Student: The target is a YpoC family protein from Bacillaceae.

Target sequence: MSEMKVPIPFQRTPFYEKDEHFTMQKKTMLESVISCYFYYDMLFYLQEYQDTPWRERKKNVPPLFEHYKEQIQGIDVHFQQRDRKKAKAPMIEMIALLITTVYWTNEKPVATLTNVEKDIIDLPYTPFNIGERLAFILQTPDHYHSFIQVKSLFEEAEKVFFRMVAKERL

Starting minibinder: MTIEEEIEMVIDLIEEAKEFLRQVQEDDPYVDSEEDRKFKTKMLKSMIKTSIKILKRLLKELQ

A model of the two together, with the target as the first chain:
Amino acid sequence: MSEMKVPIPFQRTPFYEKDEHFTMQKKTMLESVISCYFYYDMLFYLQEYQDTPWRERKKNVPPLFEHYKEQIQGIDVHFQQRDRKKAKAPMIEMIALLITTVYWTNEKPVATLTNVEKDIIDLPYTPFNIGERLAFILQTPDHYHSFIQVKSLFEEAEKVFFRMVAKERL
Amino acid sequence: MTIEEEIEMVIDLIEEAKEFLRQVQEDDPYVDSEEDRKFKTKMLKSMIKTSIKILKRLLKELQ
């Protein structure tokens, strides 16, 4: 059993609690990220990595946007039904995916979640006011206003990513 | 994204945050406690201020 402790830098609610464990994934990149928040980033921290997906951003970031688009309508239904409890888990998944997407757009792994809302500001390719917006959604992931922010952040992140790709042609 | 599109998006963010702030201060069922209300109020006011600063910068770049 190749069970590993979630590294201390990643022990941040709502993603991971103290003394949580994760296992090596024999899945696609996308499936691994979905089933295990920050999977590749944690393995990189632990020096147990095989892959560094952020170094191939043109290949590995677009599937993250596509997964968001596939999931968002289901979350919208939960909020329309005012079912805060059913919305919480998929919102946490989307927030983890958003953080991963912004970091990998910048060709960097997530190194730590401890002060991620402050650290993320230093990245050159981000949505507007990412630090304060991320701090809000991390504190209140099951709030309707957080859902609206997550949608807006993903749309902005996608525009930022593809503008960057268009400019790299030379 | 063009400068004009960025300006429109930031204006939308400001308007959204102002409406959230009104709801948090009045009748938002997602406010869990007075401490939560104070946190959300502080955050939304700060987000509005930051977004106005961004808007001013974008308007200067448009010139």

What is the site like?

Tutor: It is mostly helical, with hydrophobic F128, F136 and I148 among polar and charged residues. The binder covers it with two helices and their connecting loop. Positions up to 63 are the binder's unless I say otherwise, and higher ones are the target's. All structures and outcomes here are predictions, so experiments might disagree.

Student: Each trial changes the parent, the best design so far. In helix 1, M9 touches F128, E156 and K159, and F20 touches H145 and I148. In helix 2, K40 meets F136, T140 and H143. Is M9E/F20L/K40Q expected to enhance or reduce affinity?

Tutor: Expected to reduce it greatly. L20 keeps its partners, but E9 only grazes F128 and K159, and Q40 trades T140 and H143 for H145. A carboxylate probably suits the neighborhood of F128 and acidic E156 poorly.

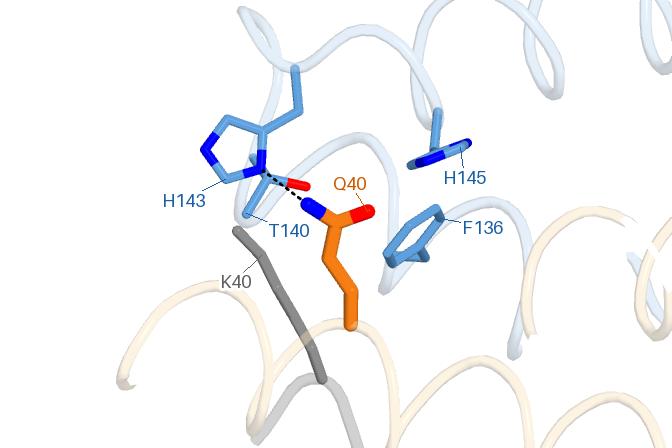
K40Q near F136, T140, H143 and H145, with the old side chain gray, the new orange and target residues blue. In every panel, a dashed line is a polar contact in that particular model; some don't hold up in repeat predictions, and the text doesn't count them.

Student: M1 rests on K159, loop residue D28 hydrogen-bonds to H145, and L58 in helix 2 grazes F128. Does M1W/D28L/L58V tighten or loosen binding?

Tutor: Predicted binding is far looser. No reliable pose emerges, so contacts cannot explain why.

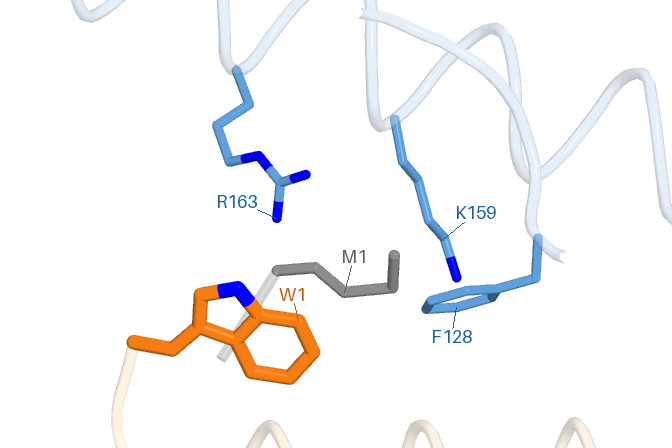
M1W overlaid on the parent's pose, near target F128, K159 and R163.

Student: E6 in helix 1 touches F128 and pairs with R163, while loop residue Y30 meets R84, H143 and Y144. Does E6K/Y30F damage the interface?

Tutor: No, predicted binding benefits, and this becomes the parent. K6 keeps F128 without the salt bridge. F30 lies against Y144, and its backbone hydrogen-bonds to H143. The hydroxyl and that bridge both seem dispensable, though neither swap can be credited alone.

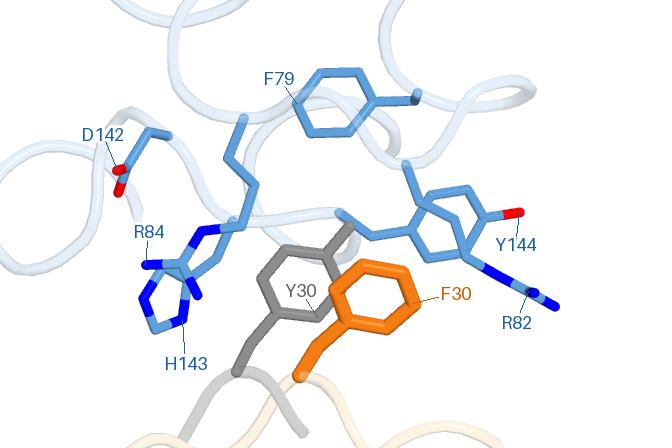
Y30F near target R84, H143 and Y144.

Student: M9 lies against F128, E156 and K159, and I54 in helix 2 against F128. Should M9P/I54L enhance or reduce affinity?

Tutor: A reduction is expected. L54 keeps F128, but P9 hardly reaches it and K6 loses it. Proline probably both shortens the reach and strains helix 1.

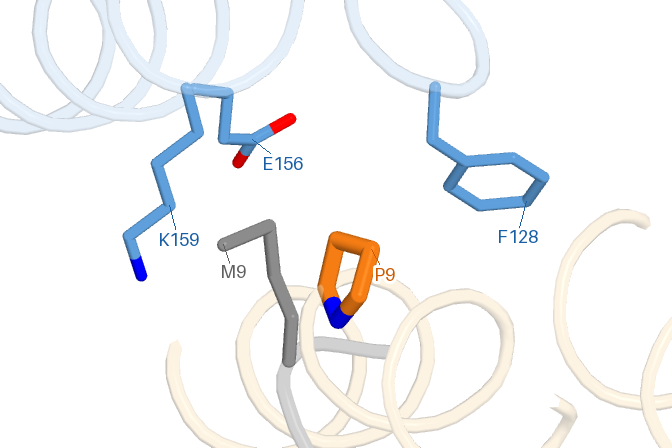
M9P near target F128, E156 and K159.

Student: In helix 1, E16 touches I148 and hydrogen-bonds to Q149, and V24 grazes H145. In helix 2, M43 touches E132. With E16L/V24A/M43Y, is binding tightened or loosened?

Tutor: Greatly loosened, by the look of the prediction. L16 keeps only I148, A24 has no lasting contact, and Y43 shifts to A135. The ring may fit poorly, but its effect is not isolated.

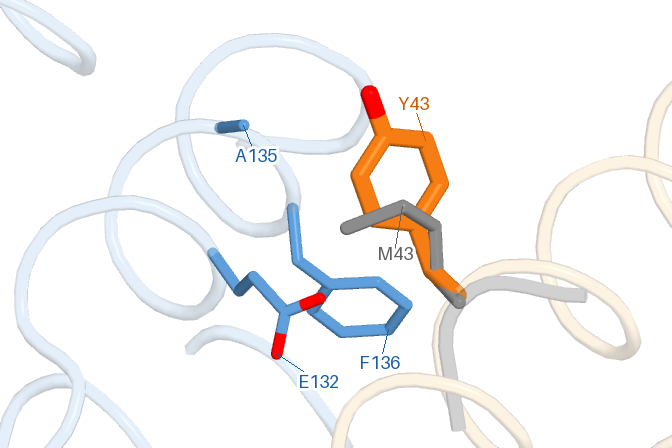
M43Y near target E132, A135 and F136.

Student: Q23 in helix 1 hydrogen-bonds to H145. In helix 2, D36 brushes T140 and H143, and I54 touches F128. Does Q23N/D36L/I54L harm the interface?

Tutor: Yes, predicted binding suffers badly, with no dependable pose. The shorter asparagine might miss H145, but that is conjecture.

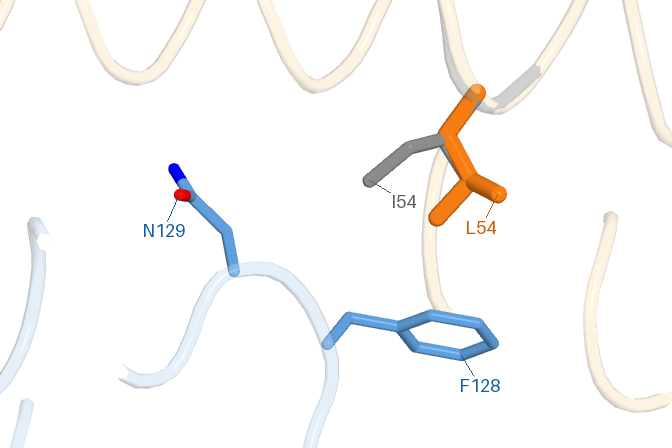
I54L overlaid on the parent's pose, near target F128 and N129.

Student: K6 touches F128, and M47 in helix 2 lies on E132 and F136. Is K6Y/M47L expected to raise or lower affinity?

Tutor: Expected to lower it sharply, and the binder's placement becomes uncertain. Branched leucine may not fit where flexible methionine does, or the tyrosine may be responsible.

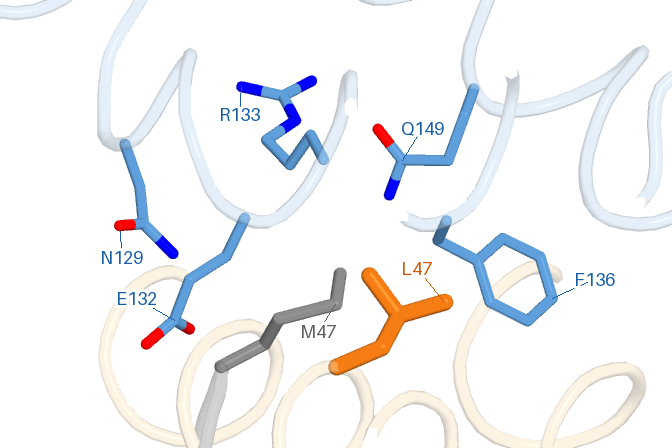
M47L near target E132, R133 and F136.

Student: Loop residue D32 forms a salt bridge with R84 and a hydrogen bond with H143, while D36 skims T140 and H143. Is binding tighter or looser with D32S/D36K?

Tutor: Much looser, as modelled, and without a settled pose. Removing two acids and adding a lysine plausibly undoes the charge match with R84.

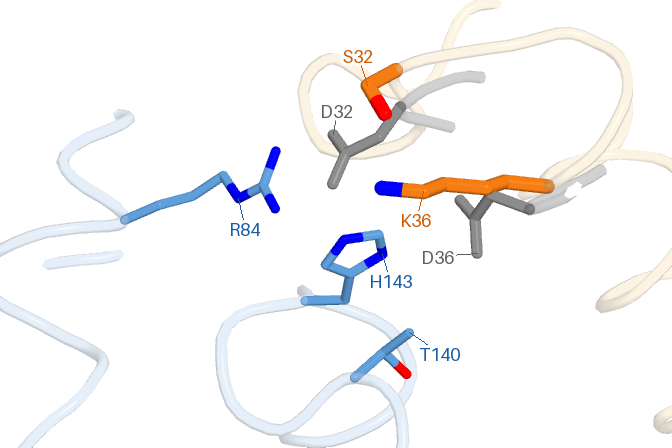
D32S/D36K near target R84, T140 and H143.

Student: F20 sits against H145 and I148, and loop residue P29 has no stable contact. Can you tell me whether F20A/P29Q damages the interface?

Tutor: It does not. Predicted binding improves, and both swaps join the parent. A20 still touches H145, and Q29 hydrogen-bonds to R82. The gain may come from that bond, from reduced bulk at 20, or both.

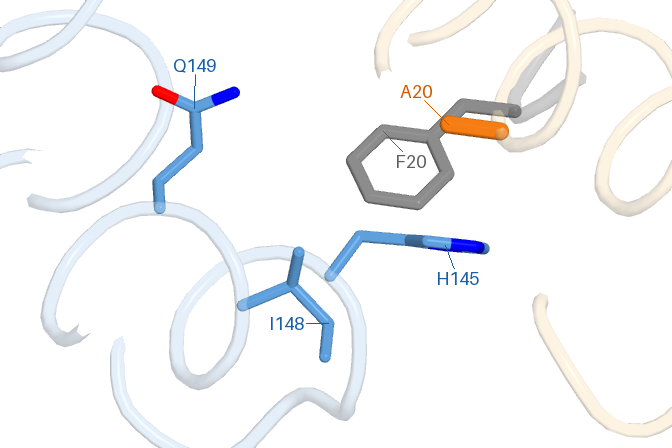
F20A near target H145, I148 and Q149.

Student: V24 grazes H145, while K40 lies along F136 and hydrogen-bonds to H143. Should V24H/K40H enhance or reduce affinity?

Tutor: A large reduction is expected, despite hydrogen bonds from H24 to H145 and H40 to T140. Position 40 loses H143 and F39 loses F136, which may outweigh the new bonds.

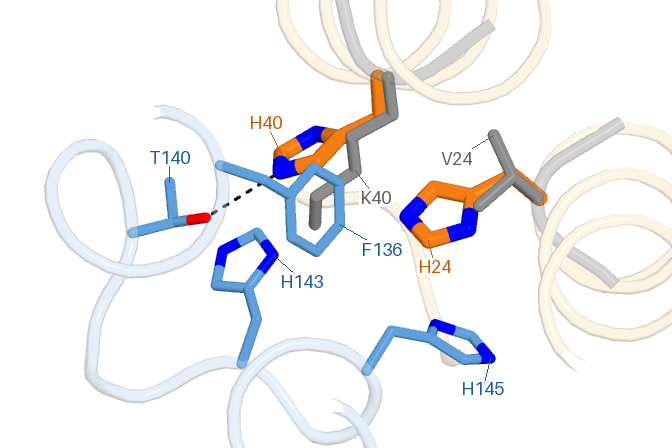
V24H/K40H near target F136, T140, H143 and H145.

Student: V10 in helix 1 touches F128, and K40 spans F136 and H143. Does V10T/K40R tighten or loosen binding?

Tutor: It loosens in the prediction. T10 scarcely meets F128, and R40 hydrogen-bonds to T140 and H143 but leaves F136. Poorer coverage of both aromatic rings is a likely cause.

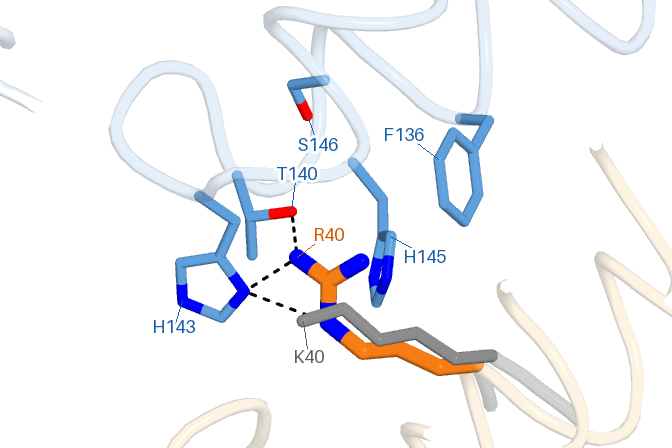
K40R near target F136, T140 and H143.

Student: M9 contacts F128 and E156, and D36 lightly touches T140 and H143. Does M9E/D36E hurt the interface?

Tutor: Yes, modelled binding suffers severely, and no trustworthy pose remains. Both trials containing M9E fare badly, suggesting an acid is unwelcome there, though neither tests it alone.

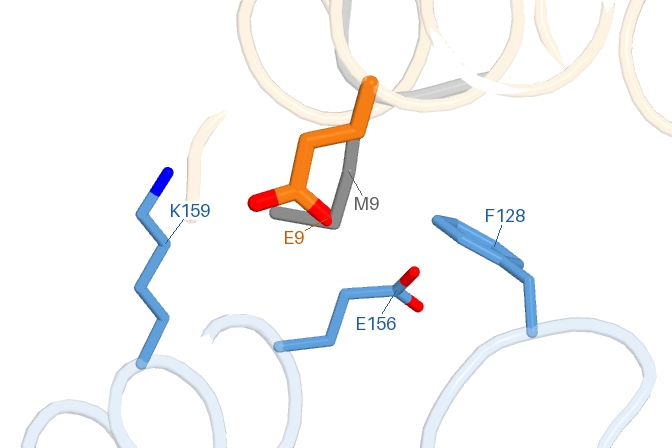
M9E overlaid on the parent's pose, near target F128, E156 and K159.

Student: A20 touches H145, and L44 in helix 2 touches F136. Is A20E/L44V expected to enhance or reduce affinity?

Tutor: Expected to reduce it greatly. The binder sits differently, with E20 forming a salt bridge to the target's K59 and V44 lacking a steady partner. Added charge and a shorter hydrophobic side chain may undermine the earlier fit.

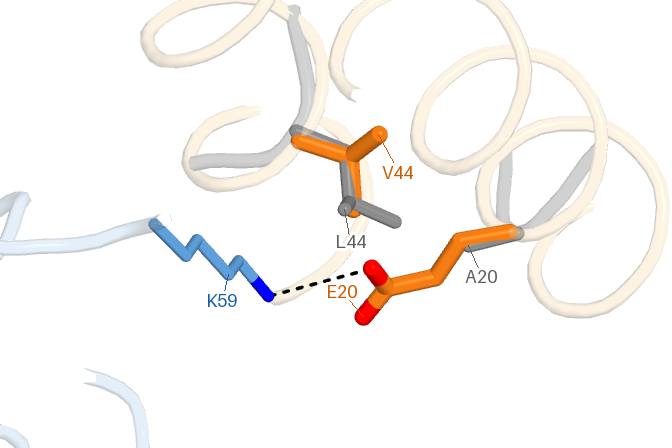
A20E/L44V near target K59, with the parent overlaid on the variant's pose.

Student: K6 rests on F128, and D32 engages R84 and H143. With K6F/D32L, is binding tightened or loosened?

Tutor: Loosened a great deal in the prediction, with no clear pose. Leucine cannot replace aspartate's polar bonds, although an aromatic residue at 6 is again also a suspect.

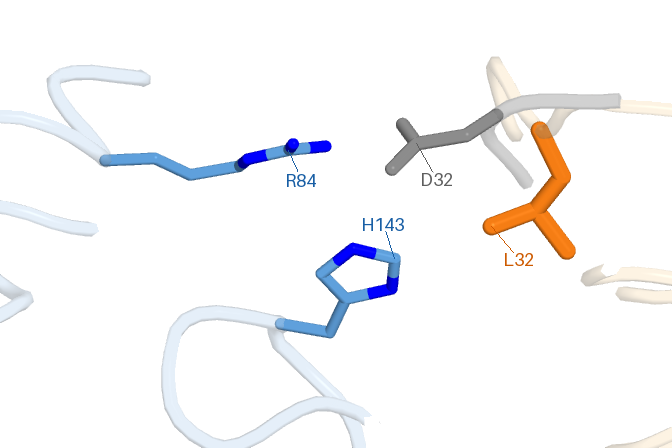
D32L overlaid on the parent's pose, near target R84 and H143.

Student: E16 touches I148, its neighbor A17 has no lasting contact, and F39 in helix 2 meets F136 and Q139. Does E16M/A17H/F39W damage the interface?

Tutor: No, computed binding benefits, making this the parent. M16 reaches I148 and S152, H17 lies against R133 and hydrogen-bonds to Q149, and W39 keeps both partners. L13 loses F128 and E156, but putting position 17 to use may help compensate. The three swaps cannot be separated.

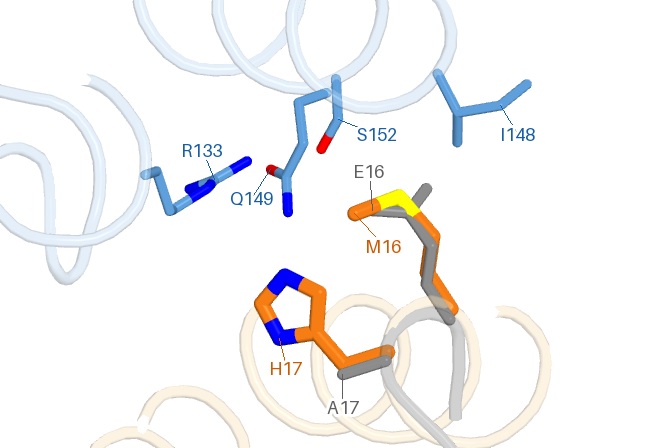
E16M/A17H near target R133, I148, Q149 and S152.

Student: E5 in helix 1 pairs with R163, F30 touches Y144 and H145, and K40 holds F136 and H143. Should E5G/F30W/K40P raise or lower affinity?

Tutor: It is expected to fall. W30 keeps its partners, but G5 loses the salt bridge and P40 loses H143. Glycine and proline may also destabilize their helices.

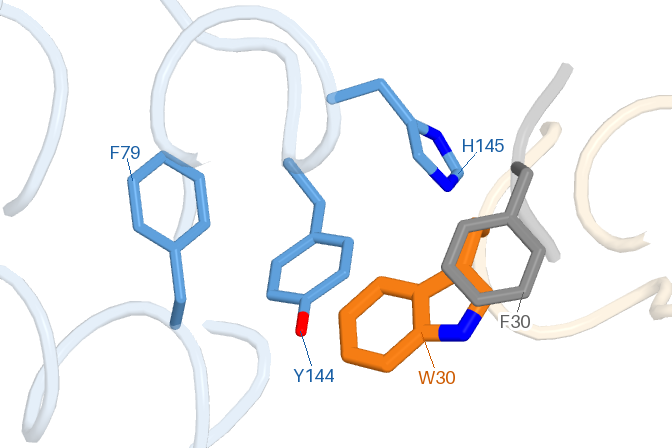
F30W near target F79, Y144 and H145.

Student: M1 now touches R163, and S46 in helix 2 hydrogen-bonds to E132. Does M1T/S46G tighten or loosen binding?

Tutor: Seemingly neither, as modelled, so the parent stays. T1 has no regular partner and G46 only brushes E132, suggesting that both old contacts matter little.

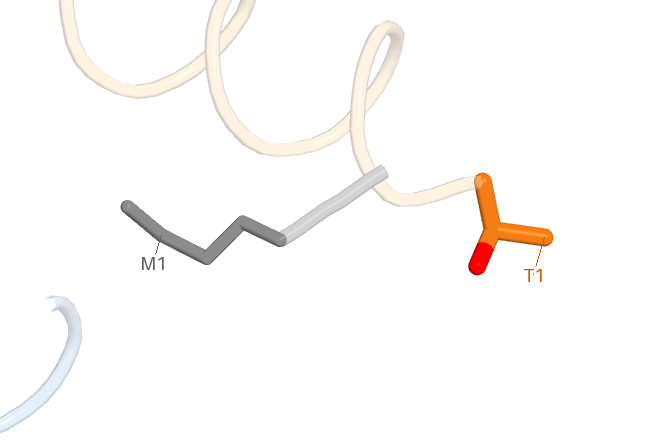
M1T, with the parent overlaid on the variant's pose and no target residue close enough to draw.

Student: V24 skims H145, while T50 in helix 2 touches N129 and hydrogen-bonds to E132. Does V24T/T50H damage the interface?

Tutor: No, predicted binding roughly holds, and the parent is kept. T24 still skims H145 and H50 preserves the bond to E132, which may explain the tolerance.

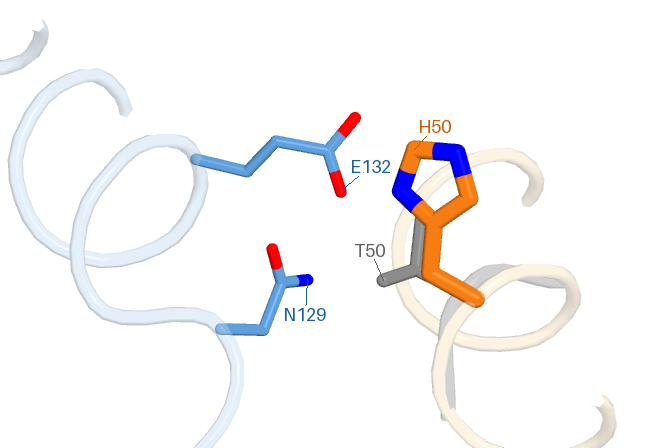
T50H near target N129 and E132.

Student: Which design is best overall?

Tutor: The one carrying E6K/E16M/A17H/F20A/P29Q/Y30F/F39W. It is predicted to bind far better than the start, with a confidently modelled interface.

Final sequence: MTIEEKIEMVIDLIEMHKEALRQVQEDDQFVDSEEDRKWKTKMLKSMIKTSIKILKRLLKELQ

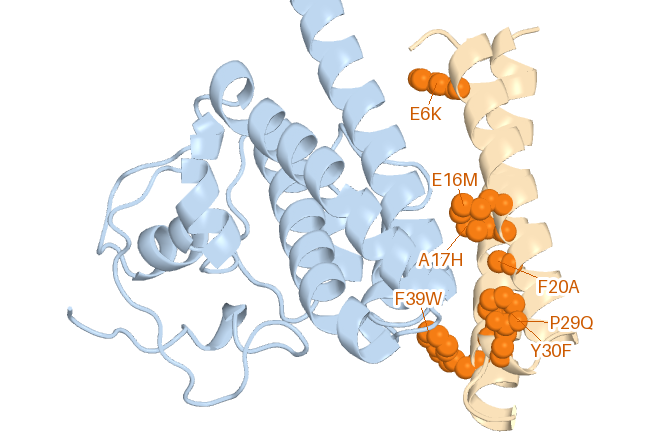
The final complex, with the target pale blue, the binder pale orange and side chains that differ from the start as orange spheres.

Student: So what does this target want from a binder?

Tutor: The predictions favor hydrophobic cover for its two phenylalanines: M9, V10 and I54 around F128, and W39, M43 and M47 around F136. Lysine suits position 40, probably because its long chain lies on F136 while it also hydrogen-bonds to H143, a combination no replacement reproduces. Helix 1 does best with methionine at 16, hydrogen-bonding residues at 17 and 23, and a small one at 20. The loop favors glutamine at 29 for R82, phenylalanine at 30 for Y144, and aspartate at 32 for R84. Positions 1, 46 and 50 look more forgiving.

The predictions disfavor designs with acids at 9 or 20, aromatics at 6, prolines within the helices, or replacements for D32 and K40. Because the swaps always come in groups, each of these preferences remains an inference.